A minibinder against a Lar family restriction alleviation protein

The target was a Lar family restriction alleviation protein from a Gammaproteobacteria bacterium.

Target sequence: MSASHPHLEPCPFCGQPLTVSQRKFNPHARCQTKNCKGAQLPLLNLDIPEDIDRWNTRNGVLVVKPEASPE

Starting binder sequence: SEFDEESESPAALTRLVKLLNRLVNRAHSYDEAVRAVRRVLRESKNRKFRRLLRKILRRVREVGKSEPTQEAVANVIDDVAEEEL

All structures and binding effects described here were computed, and none was measured.

The first design set A74M/D78Y against the starting binder, which served as the initial reference, and the predicted advantage lay heavily with the reference. Both positions were in the binder's fourth helix, where A74 only grazed target N26 and L43, and D78 rested against target R23. With the larger side chains, no reliable bound arrangement emerged. Crowding was a plausible cause, although this design could not separate the swaps. Neither was kept.

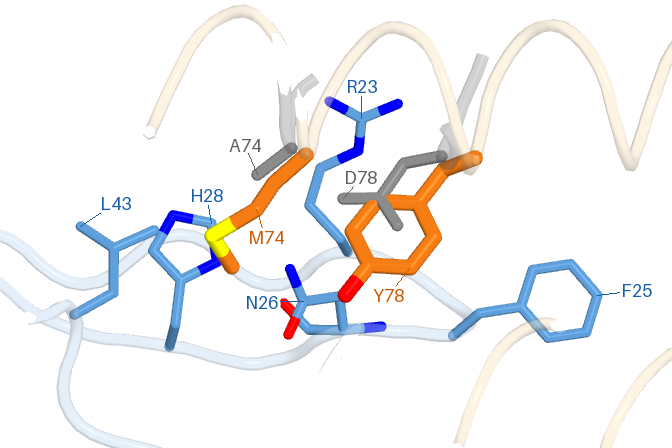
A74M/D78Y laid onto the earlier design's pose near target R23, F25, N26, H28 and L43, with old side chains in gray, new ones in orange and target residues in blue. Each close-up shows one of several predicted models, with close polar atoms joined by dashes; the text counts only contacts that most of the models share.

With D78L/D79E, the binder's predicted grip on the target loosened. In the reference, these neighboring aspartates of helix 4 both met target R23, D78 through packing and D79 through a salt bridge. The variant could not be placed on the target with confidence. Removing a negative charge beside the arginine or lengthening its salt-bridge partner might each have done harm, and both aspartates stayed.

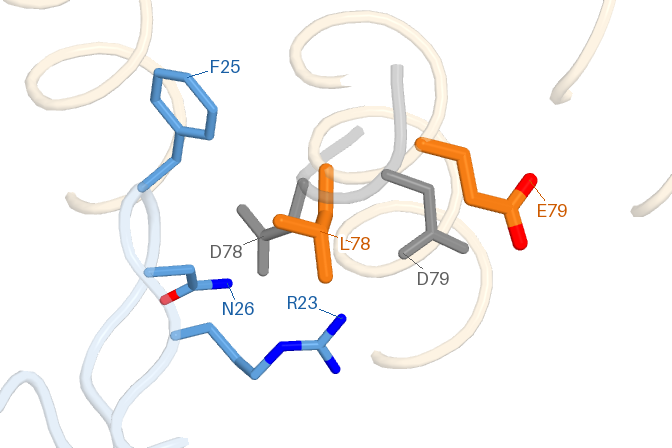
D78L/D79E beside target R23, F25 and N26.

The next design modeled D78Y alone, and it appeared to impair binding severely. Where the aspartate had lain against target R23, tyrosine left the binder without a dependable fit. This swap was therefore enough to cause a large loss without A74M, perhaps because the site had no room for an aromatic ring. The reference was unchanged.

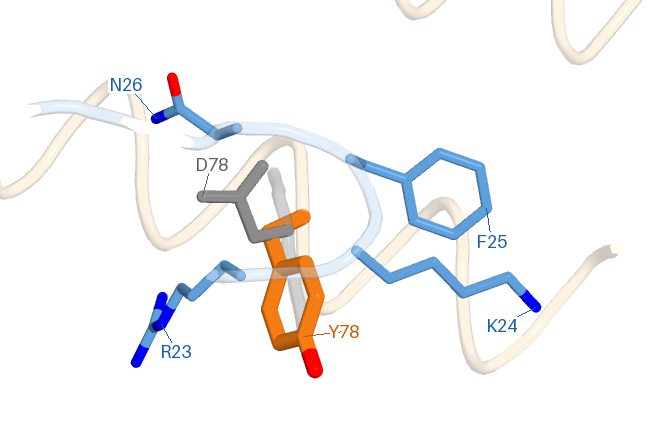
D78Y with target R23, K24, F25 and N26.

For A74I, the computed change in binding was a decrease. Isoleucine brushed target R23 and H28 as well as N26 and L43, but settled firmly against none of them. Meanwhile, binder E71 lost its packing against target R30 and L43, and binder E82 lost its salt bridge to target R23. The branched side chain may have nudged helix 4 out of position, and alanine was retained.

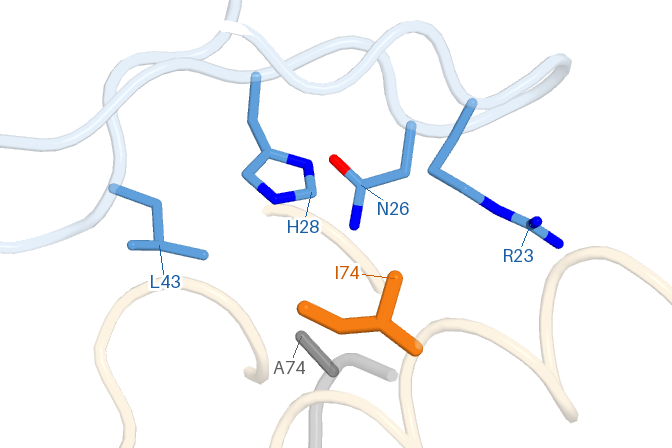
A74I among target R23, N26, H28 and L43.

Once N21L was introduced, the binder was predicted to hold the target far more tightly. In helix 1, the asparagine had leaned on target N26, and leucine kept that contact while also reaching target F25. Binder D78 gained a hydrogen bond to the backbone of target N26 as well. Leucine is close to asparagine in size but nonpolar, so it probably covered the phenyl ring without the cost of burying an amide. This design became the reference.

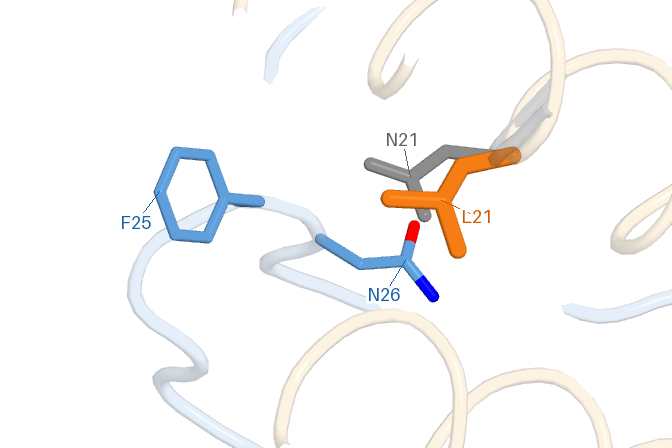
N21L next to target F25 and N26.

The takeaway for E71Q was that predicted binding held roughly steady. In helix 4, E71 had made a hydrogen bond to target H28 and a salt bridge to target R30, while packing against both and against target L43. Glutamine kept the bond to H28 and the packing against R30 and L43, and traded the salt bridge for a hydrogen bond. The charge thus seemed dispensable when length and hydrogen bonding were preserved. With no clear gain, E71 stayed.

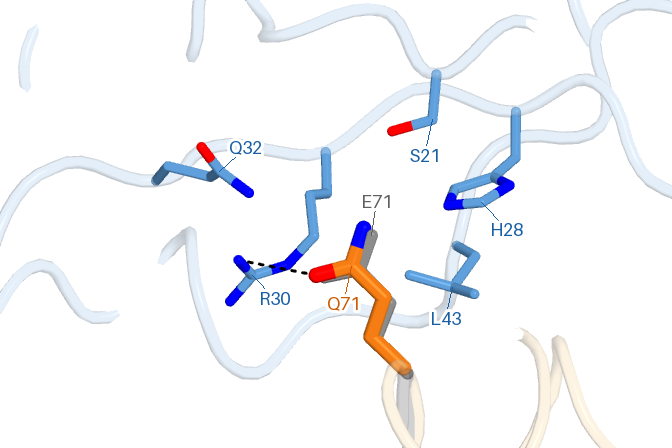
E71Q with target S21, H28, R30, Q32 and L43.

When E71H/A81W was compared with the reference, the reference had the advantage in predicted binding. Histidine formed hydrogen bonds to target H28 and R30 but gave up the salt bridge and the contact with target L43. Farther along helix 4, tryptophan lay against target F25, as alanine already had, and found no new partner. Either the lost packing or the added bulk could have been responsible, and both swaps were dropped.

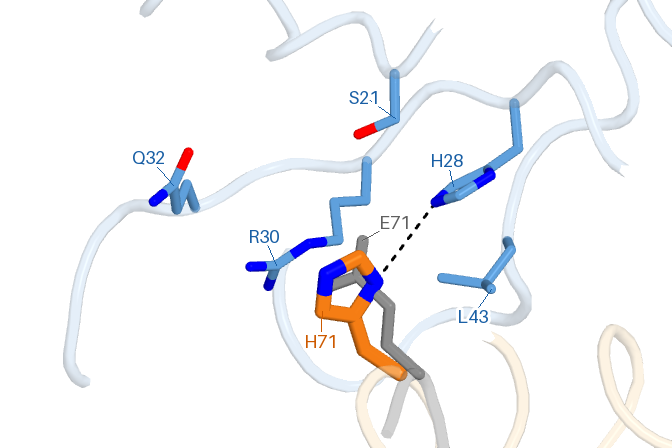
The E71H swap with target S21, H28, R30, Q32 and L43.

The modeled grip of the D79S/L85F variant was weaker. Serine reduced the salt bridge with target R23 to a hydrogen bond, while phenylalanine at the binder's C-terminal end touched target F25, as leucine had. Between them, binder E82 lost both its salt bridge to R23 and its packing against F25. Poorer charge pairing around the arginine was a reasonable explanation, but neither swap was isolated, and neither was carried forward.

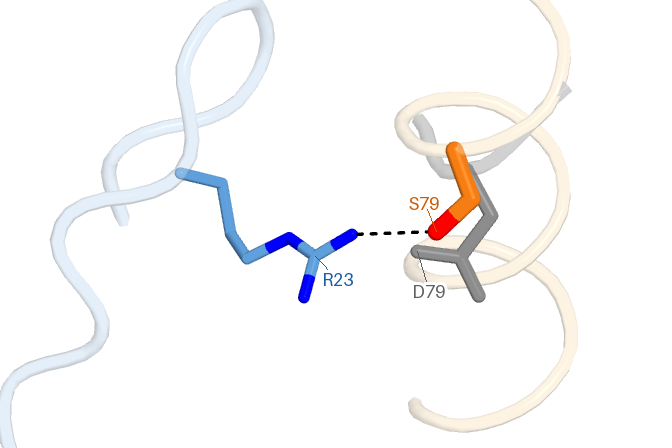
The D79S swap beside target R23.

Modeled on its own, Q70A appeared to leave binding about the same. The glutamine in helix 4 had rested on target L43, whereas alanine made no persistent contact with the target. The glutamine's packing therefore seemed to contribute little in this setting. The reference kept Q70.

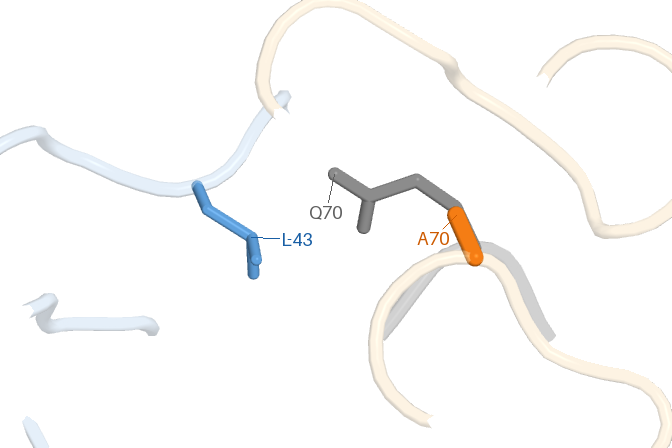
Q70A near target L43.

The predicted effect of N75K was a large decrease in binding. N75, in helix 4, had formed a hydrogen bond with target R23, and the lysine variant yielded no trustworthy complex. A longer, positively charged side chain would probably have repelled the arginine as well as removing its hydrogen-bond partner. The swap was discarded.

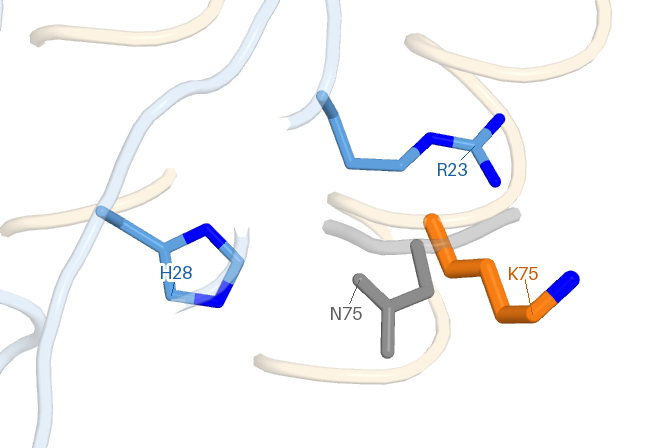
N75K with target R23 and H28.

With N25W in place, the binder was expected to bind far more loosely. In helix 1, N25 had made hydrogen bonds to target N26 and N45 and packed against target L43, to which it was also joined by a hydrogen bond between backbones. The variant's position on the target was uncertain. A large indole ring presumably could not fit this close polar network or reproduce the bonds of a small amide, and N25 remained.

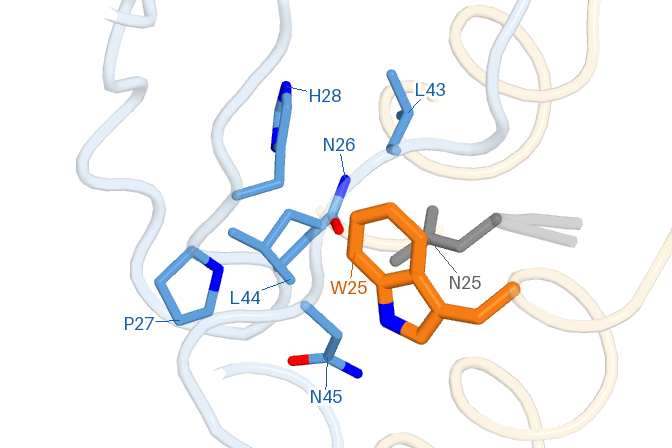
N25W among target N26, P27, H28, L43, L44 and N45.

For L21F/D79N, the upshot was that predicted binding deteriorated sharply. The reference had L21 against target F25 and N26, and D79 paired with target R23, but the variant gave no convincing arrangement to compare. Phenylalanine may have been too large for the leucine's place, or the neutral asparagine may have held the arginine too weakly. The effects could not be told apart, and both swaps were left behind.

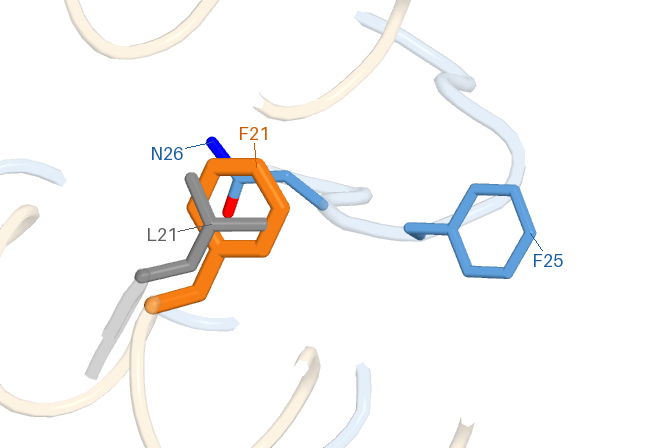
The L21F swap beside target F25 and N26.

Between R22K/D78S and the reference, the predicted advantage went to the variant. In helix 1, lysine kept the arginine's contact with target I48 and added a salt bridge to target D47. In the reference, D78 had packed against target R23 and F25, with a salt bridge to R23 and hydrogen bonds to the backbone of F25 and N26; serine only skimmed these residues. Elsewhere, binder Q70 gained a hydrogen bond to the backbone of target L41. The new bonds may have outweighed the losses, or serine may have avoided the cost of stripping water from a carboxylate, but neither swap could be credited alone. Both joined N21L in the new reference.

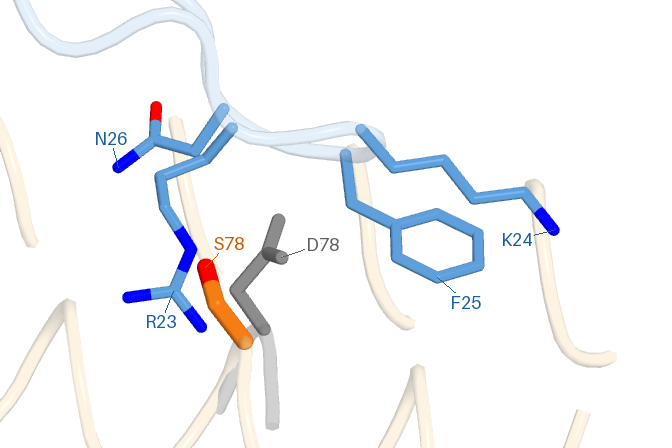
The D78S swap with target R23, K24, F25 and N26.

Under A81G/E82K, the computed grip slackened greatly. Near the end of helix 4, glycine kept only a trace of the alanine's contact with target F25. Lysine still touched target K24 but lost the glutamate's packing against F25 and its salt bridge to target R23. New contacts from binder K22 and N25 to target N45, and a salt bridge from binder R26 to target D51, did not compensate. Charge reversal beside basic residues, a less covered phenyl ring and glycine's tendency to destabilize helices could all have contributed. The pair was not kept.

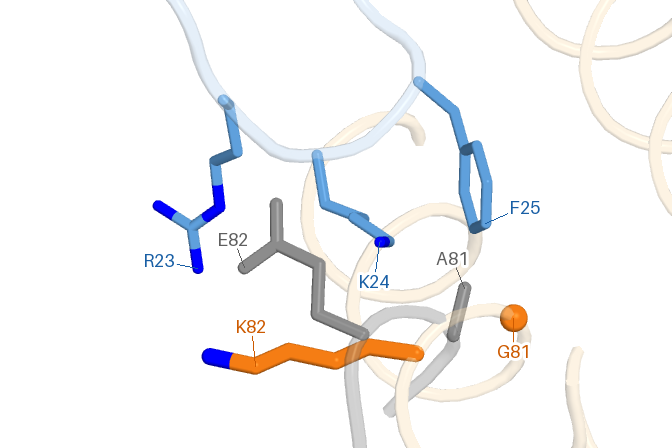
A81G/E82K near target R23, K24 and F25.

Another design modeled E71D, which appeared to weaken binding greatly. Glutamate had reached target H28, R30 and L43, while aspartate, with the same charge and one methylene less, gave no well-defined complex. Together with the tolerated glutamine, this suggested that reach mattered more than charge at binder position 71. Glutamate was retained.

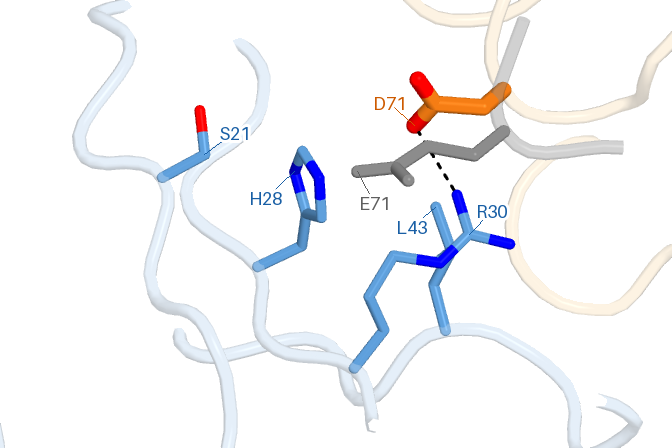
E71D with target S21, H28, R30 and L43.

The change computed for N25R/E82Q was a steep fall in binding. These swaps replaced the asparagine bonded to target N26 and N45 and neutralized the glutamate paired with target R23, and the binder could no longer be positioned reliably. The earlier N25W result made a large residue at position 25 a likely culprit, though E82Q might have added to the loss. The reference stood.

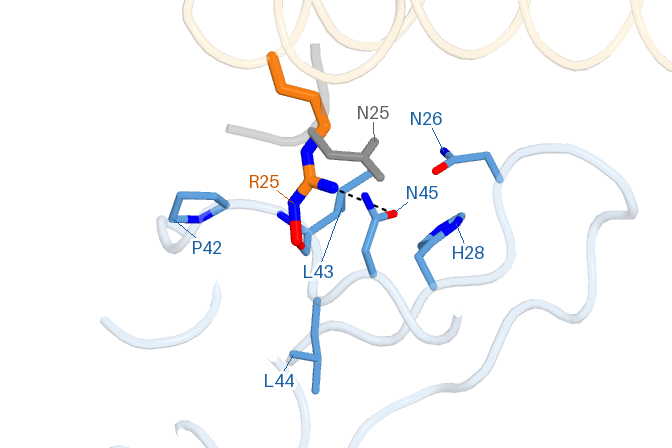
The N25R swap among target N26, H28, P42, L43, L44 and N45.

After the R61K swap, the binder was predicted to bind much as before. This position lay in helix 3, and neither arginine nor lysine made lasting contact with the target. An exchange that preserved charge away from the interface presumably had little to alter, and it was not adopted.

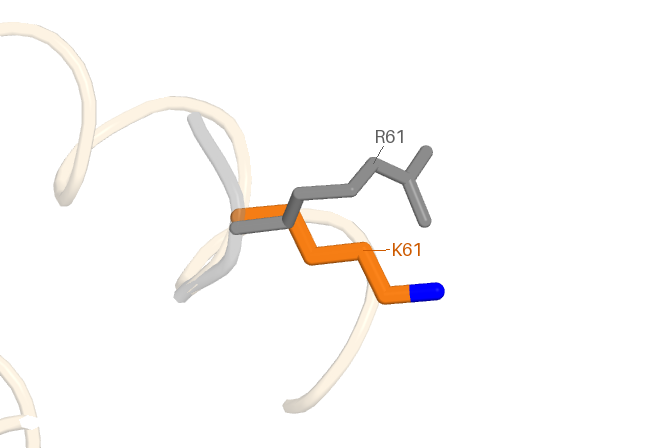
R61K, with no target residue close enough to be drawn.

The result for Q70H was that predicted binding improved. Histidine preserved the glutamine's hydrogen bond to the backbone of target L41 and added packing against target Q40 and L43. Its flat, polar ring seemed to offer a contact surface that the flexible glutamine did not, which would also fit the small effect of the earlier alanine swap. Q70H was carried forward.

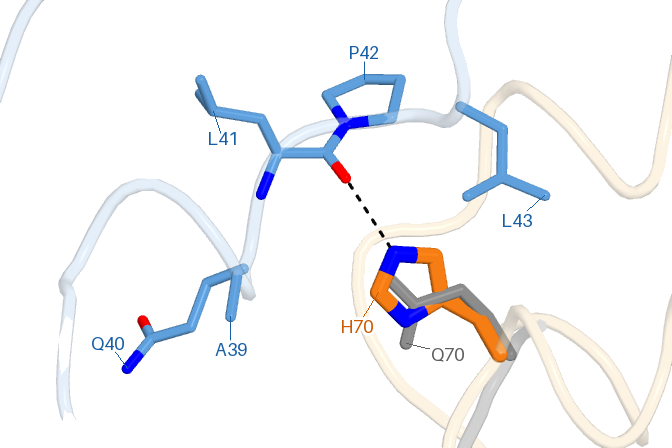
Q70H with target A39, Q40, L41, P42 and L43.

The best design overall carried N21L/R22K/Q70H/D78S. It was predicted to bind far better than the starting binder, and its interface was modeled with confidence.

Final binder sequence: SEFDEESESPAALTRLVKLLLKLVNRAHSYDEAVRAVRRVLRESKNRKFRRLLRKILRRVREVGKSEPTHEAVANVISDVAEEEL

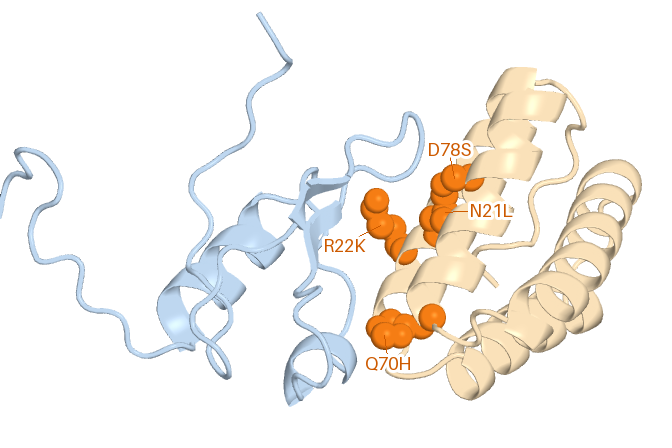
The whole final complex, with the target in pale blue, the binder in pale orange and the side chains that differ from the start as orange spheres.

The predictions favored a binder that met this target through helices 1 and 4. Target F25 was best served by close packing from binder T14, L21, A81 and E82, and a medium-sized nonpolar residue at position 21 gave the clearest gain from a single swap. Helix 1 also supplied a small amide at position 25 for target N26 and N45, and a lysine at position 22 for target D47, although that lysine was tested only together with serine at position 78.

On helix 4, the predictions favored histidine at position 70 against target Q40, L41 and L43, and a polar side chain as long as glutamate or glutamine at position 71 for target H28 and R30. Small residues suited binder positions 74 and 78, while binder N75 and the acidic D79 and E82 surrounded target R23. The changes to avoid were added bulk at binder positions 25, 74 and 78, a shortened side chain at position 71, and positive charge facing target R23. Designs that removed the acid at position 79 or 82 were also disfavored, though each carried a second swap.